Substitutions in a nanobody against a DUF86 domain-containing protein

The surface covered by this nanobody consists of two helical stretches of the target, a DUF86 domain-containing protein, and the loop that joins them. All structures and outcomes here are computed, and none has been checked by experiment.

Target sequence: MKNDLLYVSNIQESIEAIESYTLEGKETFMQTRMIQDAVIRNFEVIGEATKRLSPEFRANLALFRYYCP

Starting nanobody: QVQLVESGGGLVQAGGSLRLSCAASGSISGVKRTGWYRQAPGKQRELVATIISDGSTLYADSVKGRFTISRDNAKNTVYLQMNSLKPEDTAVYYCRHYLKRGRSIQSYWGQGTQVTVSS

Structure prediction before any mutation:
Amino acid sequence: MKNDLLYVSNIQESIEAIESYTLEGKETFMQTRMIQDAVIRNFEVIGEATKRLSPEFRANLALFRYYCP
Amino acid sequence: QVQLVESGGGLVQAGGSLRLSCAASGSISGVKRTGWYRQAPGKQRELVATIISDGSTLYADSVKGRFTISRDNAKNTVYLQMNSLKPEDTAVYYCRHYLKRGRSIQSYWGQGTQVTVSS
């Protein structure tokens, strides 16, 4: 579906944001509310975008995992 | 290697404004995150503002609405605009860049710039 590329882009951007916010590790994350809030918000974006992916796209992702260990 | 130089600190009256600069002197290709931290005497260093590579920003509650972090990619400089300053903002302010080199994370600190807010 044409919309699947938009949802994948949102997922990728949110994963990259989570990585950038958590560079200092678990202890800083647990002690820093603004980082926690940002990470939670990005997981919500990932979850919503994932729910909107078409079944066809999900099948292609499974095939990609198979070839890309 | 990257050297970071903070500037723009000083003495200012409560309610005033300052703009801090964090200029990089070496390659910062691949910087994933920049943060401004502050440390008041007798206190632990704390993160007050951060900007990531997509331009998204976060602020500590104590500075939200008063401080703005921004990045000028052409000048390899990150700024902290501090408005409505309070005596509680008195601290040494440090910038820190985070880079991802392969699987490892490297970060660099500046030397710090003093901000003193008088009542």

Residues are numbered sequentially along each chain, not by an antibody scheme. Substitutions are always in the nanobody, and each mutant is built on and compared with the working design, the best so far.

1. What does Arg33Asp + Leu58Phe + Tyr98Gln do to the starting nanobody? Prediction: The combination is deleterious. It reverses a charge in CDR1, enlarges a CDR2 side chain and removes a CDR3 ring. Neither version docks reliably in the model, so contacts cannot explain the difference.

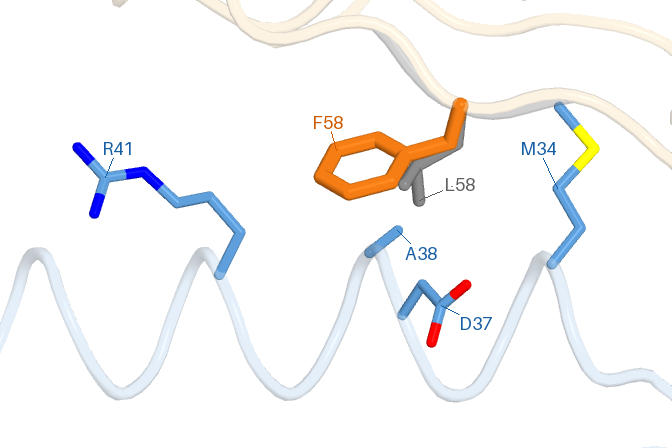
Leu58Phe overlaid near target Met34, Asp37, Ala38 and Arg41, with the old side chain gray, the new one orange and target residues blue. Here and below, any dashes link polar atoms that lie close in one sampled model; the text follows the consensus of the predictions, so the two can differ.

2. How does Lys32Gly + Arg33Ala + Gln106Lys fare? Prediction: It is deleterious. CDR1 gives up two positive charges and CDR3 gains one, but there is still no dependable binding mode to interpret. The starting nanobody remains the working design.

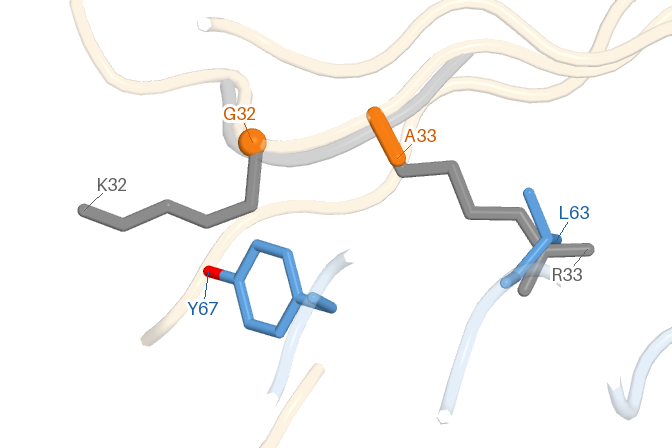
Lys32Gly and Arg33Ala overlaid near target Leu63 and Tyr67.

3. What follows from Tyr98Phe, in CDR3? Prediction: This substitution is strongly beneficial and is carried forward. With one hydroxyl removed, the model settles on a defined complex, with the Phe98 ring against Leu23 and Glu24 in the target's loop. A nonpolar ring plausibly suits the leucine and the carbon stretch of the glutamate.

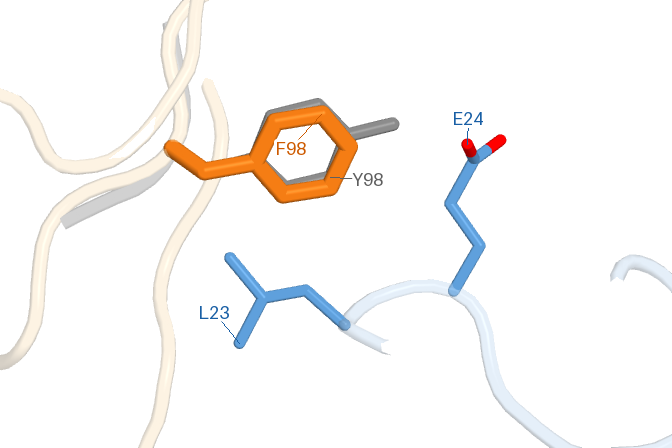
Tyr98Phe beside target Leu23 and Glu24.

4. What is the effect of Thr57Ser + Arg96Met? Prediction: The pair is deleterious and is discarded. CDR2 position 57 only grazes target Tyr21 with either residue. In CDR3, Arg96 forms a salt bridge with target Glu24, whereas uncharged Met96 finds no lasting partner. That loss is the likelier cause, and new packing of nanobody Arg33 on Tyr21 does not make up for it.

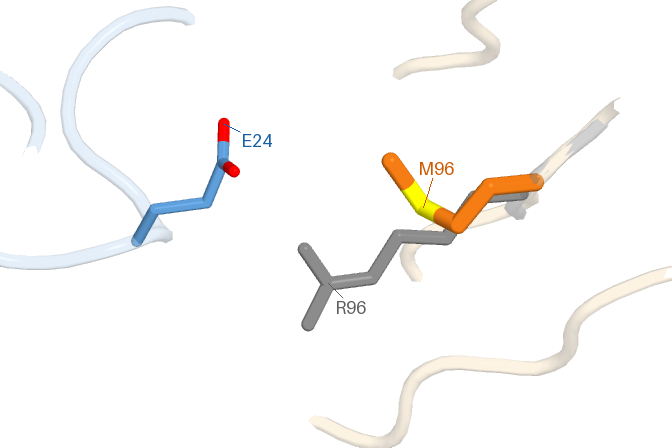
Arg96Met beside target Glu24.

5. How does Arg33Asn + Leu58Ala compare? Prediction: It is beneficial and becomes the working design. Arg33 hydrogen-bonds to the backbone of target Ser20 and Tyr21 and pairs with Glu24, while Asn33 keeps only the Ser20 bond. Leu58 rests on target Tyr21, Met34, Ile35 and Ala38, whereas Ala58 merely brushes this area. Meanwhile, nanobody Thr50 gains packing on Tyr21 and Met34, and Lys32 on Leu23. Smaller side chains may let their neighbors settle closer, though neither substitution can be credited alone.

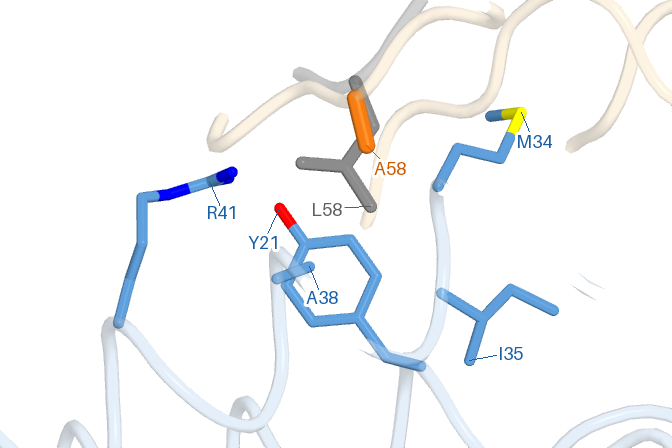
Leu58Ala among target Tyr21, Met34, Ile35, Ala38 and Arg41.

6. What happens with Asn33Asp + Arg96Met? Prediction: The effect is strongly deleterious. The working design's bond from Asn33 to target Ser20 and salt bridge from Arg96 to target Glu24 give way to an uncertain docking. Adding a negative charge and removing a positive one probably suits the acidic Glu24 poorly.

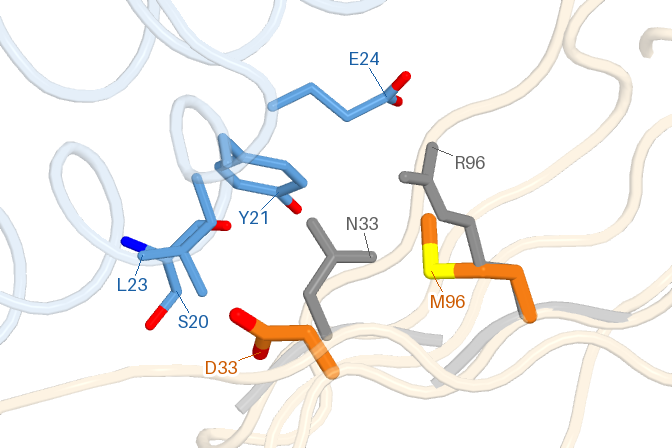
Asn33Asp and Arg96Met overlaid near target Ser20, Tyr21, Leu23 and Glu24.

7. Where does Phe98Leu + Ile105Arg lead? Prediction: This CDR3 mutant is deleterious. Leu98 still lies against target Leu23 and Glu24, and Arg105 keeps isoleucine's contact with Leu23 while adding a hydrogen bond to its backbone. Nanobody Arg96 gains packing on Glu24, but framework Tyr37 loses it. The contacts give no clear explanation, although a ring and a branched hydrocarbon may fit this patch better.

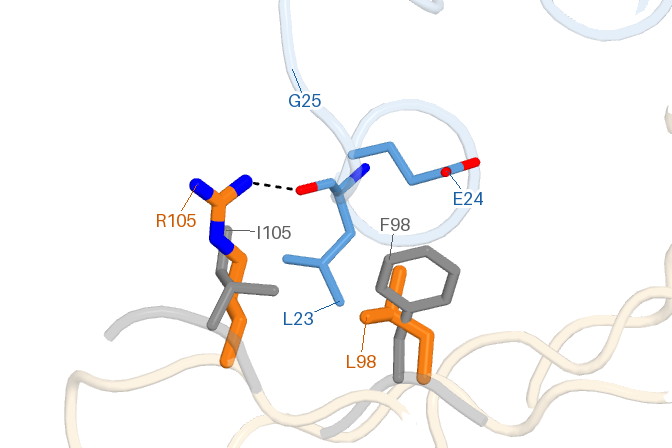
Phe98Leu and Ile105Arg beside target Leu23, Glu24 and Gly25.

8. What about Phe98Tyr + Ile105Leu? Prediction: Together they are strongly deleterious. Both positions keep their packing, and Tyr98 even adds a hydrogen bond to target Glu24, while nanobody Tyr37 again stops packing on that residue. The size of the loss is not evident from the contacts, but its direction agrees with mutant 3: the hydroxyl may cost more to bury than its bond repays.

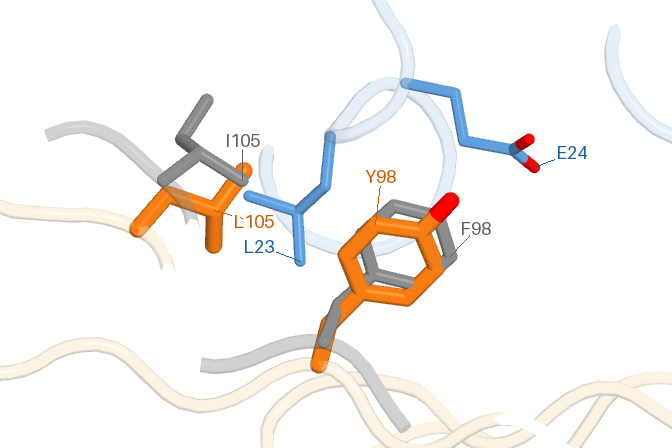
Phe98Tyr and Ile105Leu beside target Leu23 and Glu24.

9. What does Asn33Thr + Thr50Pro + Ser56Leu bring? Prediction: The set is strongly deleterious, leaving no reliable complex. In the working design, Asn33 bonds to target Ser20, Thr50 rests on Tyr21 and Met34, and Ser56 skims Tyr21. Proline lacks a backbone NH and could distort the strand leading into CDR2, but the three effects cannot be separated.

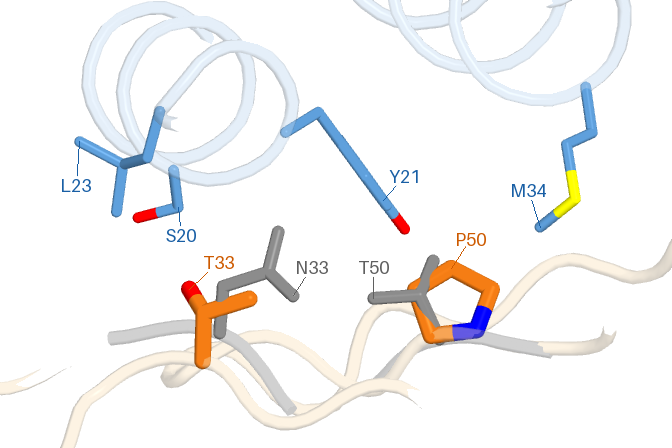
Thr50Pro and Asn33Thr overlaid near target Ser20, Tyr21, Leu23 and Met34.

10. How does Ile52Val + Ala58Pro + Phe98Tyr turn out? Prediction: It is strongly deleterious, and the docking becomes uncertain. Valine shortens a CDR2 side chain that covers target Ala17, Ser20 and Tyr21, proline constrains the backbone near target Met34 and Ala38, and tyrosine restores the hydroxyl disfavored in mutant 3. Any of these could contribute.

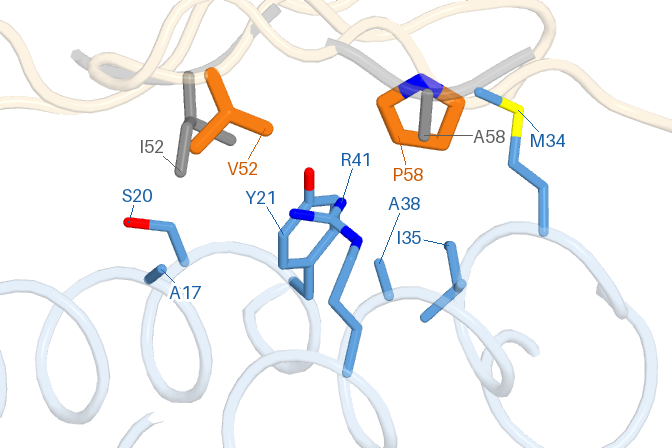
Ile52Val and Ala58Pro near target Ala17, Ser20, Tyr21, Met34 and Ala38.

11. What is expected of Asn33Arg + Asp54Ser + Lys100Arg? Prediction: The trio is beneficial and becomes the working design. Arg33 trades asparagine's bond to target Ser20 for one to the Tyr21 backbone and regains the Glu24 salt bridge. Ser54 removes an acid that lightly touched target Glu13 and Ala17, perhaps easing repulsion, and position 100 makes no persistent contact either way. Nanobody Ser56 gains backbone and side-chain hydrogen bonds to Tyr21. These changes apparently outweigh the loss of Lys32 packing on Leu23 and the approach of nanobody Asp61 to the like-charged target Asp37. Arginine's return suggests that Ala58 drove the gain in mutant 5.

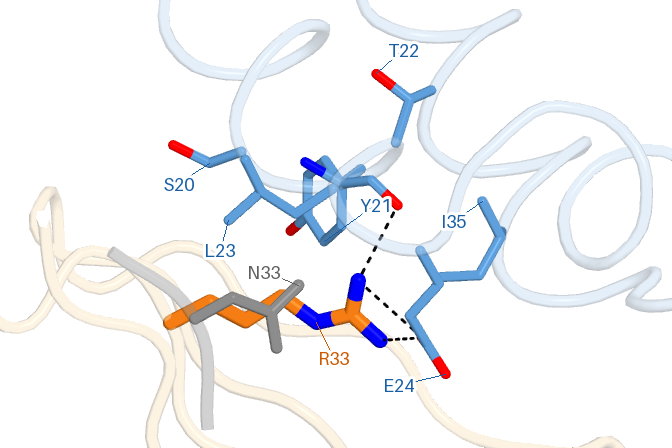
Asn33Arg near target Ser20, Tyr21, Leu23 and Glu24.

12. What results from Arg33Gln + Ser56Thr + Ile105Val? Prediction: These substitutions are strongly deleterious. Gln33 makes only glancing contacts, without arginine's salt bridge or hydrogen bond. Thr56 loses both of serine's bonds to target Tyr21, and neighboring Thr57 loses its backbone bonds to target Tyr21 and Arg41. Val105 still packs on Leu23, so the broken polar network is the more likely cause.

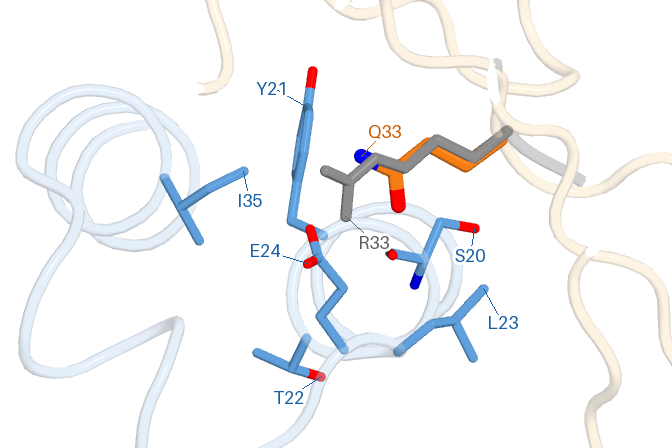
Arg33Gln near target Ser20, Tyr21, Leu23, Glu24 and Ile35.

13. How does Ala58Leu + Ile105Leu perform? Prediction: The outcome is deleterious. Leu58 presses on target Tyr21, Met34 and Ala38, which alanine only brushes, and Leu105 stays on Leu23. However, nanobody Ser56 and Thr57 lose their hydrogen bonds to Tyr21. Bulk at 58 may hold CDR2 away from that tyrosine, consistent with mutant 5, though Leu105 may share the blame.

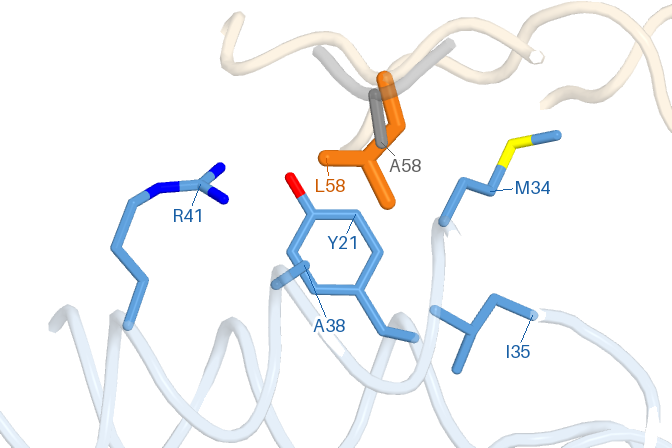
Ala58Leu among target Tyr21, Met34, Ile35, Ala38 and Arg41.

14. What does Ala58Gly + Ile105Pro do? Prediction: It proves strongly deleterious. Gly58 gives up alanine's light contact with target Ala38, while Pro105 still meets Leu23. Nanobody Arg33 now packs on Tyr21 but loses the bond to its backbone, and Asp61 moves away from target Asp37. These modest shifts hardly explain so large a loss; glycine may loosen CDR2, or proline may strain CDR3.

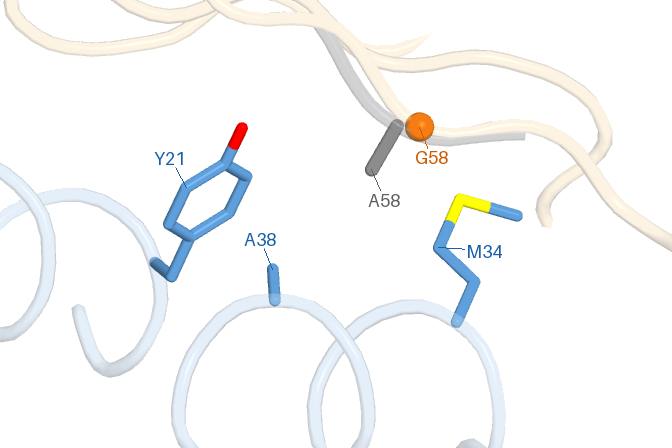
Ala58Gly beside target Tyr21, Met34 and Ala38.

15. What is the consequence of Lys32Leu + Arg96Asp + Phe98Pro? Prediction: The mutant is strongly deleterious. Leu32 packs on target Leu23, which lysine only grazes, but Asp96 forfeits the Glu24 salt bridge and Pro98 scarcely reaches Leu23. The backbone bonds from nanobody Ser56 and Thr57 to Tyr21 also disappear. Losing both CDR3's charge pairing and its ring probably outweighs the new contact.

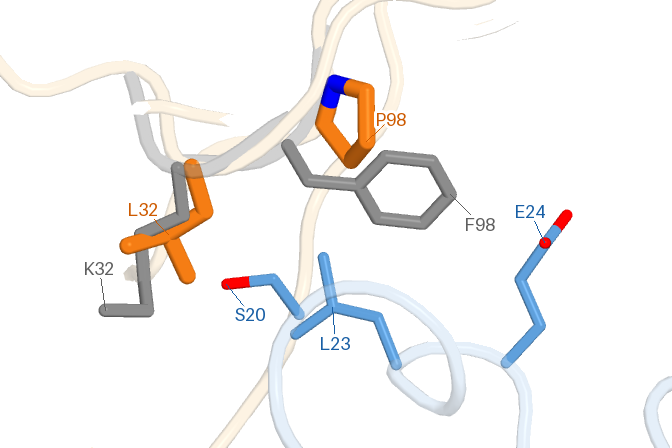
Phe98Pro and Lys32Leu near target Ser20, Leu23 and Glu24.

16. What difference does Arg33Tyr make? Prediction: It is about neutral, and the working design keeps arginine. In place of the salt bridge and backbone bond, Tyr33 packs on target Tyr21 and Glu24 and hydrogen-bonds to Glu24. Nanobody Lys32 regains packing on Leu23, while Thr50 loses its packing on Tyr21, and Ser56 and Thr57 their backbone bonds to it. The exchanges seem to balance, so a positive charge at 33 appears replaceable.

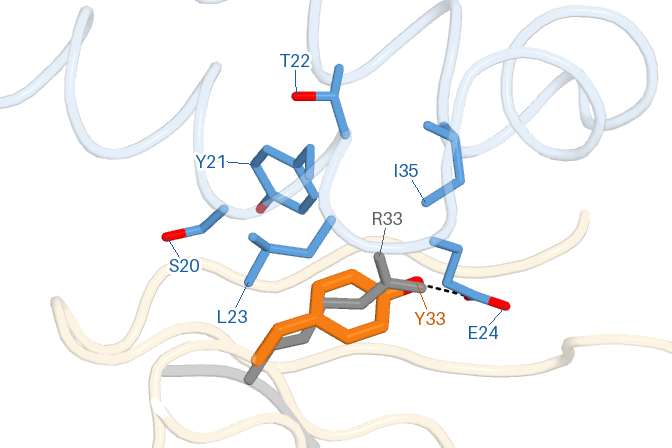
Arg33Tyr near target Ser20, Tyr21, Leu23 and Glu24.

The best design overall is mutant 11, which carries Asp54Ser + Leu58Ala + Tyr98Phe + Lys100Arg relative to the start. It is predicted to be far better than the starting nanobody, with a confidently modelled interface.

Final nanobody: QVQLVESGGGLVQAGGSLRLSCAASGSISGVKRTGWYRQAPGKQRELVATIISSGSTAYADSVKGRFTISRDNAKNTVYLQMNSLKPEDTAVYYCRHFLRRGRSIQSYWGQGTQVTVSS

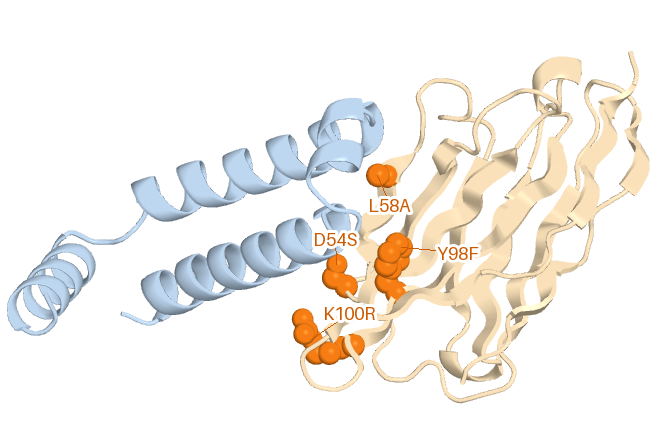
The final complex, with the target pale blue, the nanobody pale orange and side chains that differ from the start as orange spheres.

On the target's loop, the predictions favor nonpolar cover for Leu23 from nanobody Phe98 and Ile105, with phenylalanine over tyrosine at 98 the clearest single preference. Target Glu24 is best met by positive or hydrogen-bonding partners: Arg96, framework Tyr37, and arginine or tyrosine at 33.

On the helices, the predictions favor surrounding target Tyr21 with packing from nanobody Thr50 and Ile52 and hydrogen bonds from Ser56 and the Thr57 backbone, which also reaches target Arg41. Framework Leu47 covers target Met34 and Ile35, and a small alanine appears to suit position 58. They disfavor acids at 33 or 96, loss of Arg96, added bulk at 56 or 58, and proline at 50, 58, 98 or 105, although these warnings all come from mutants with several substitutions.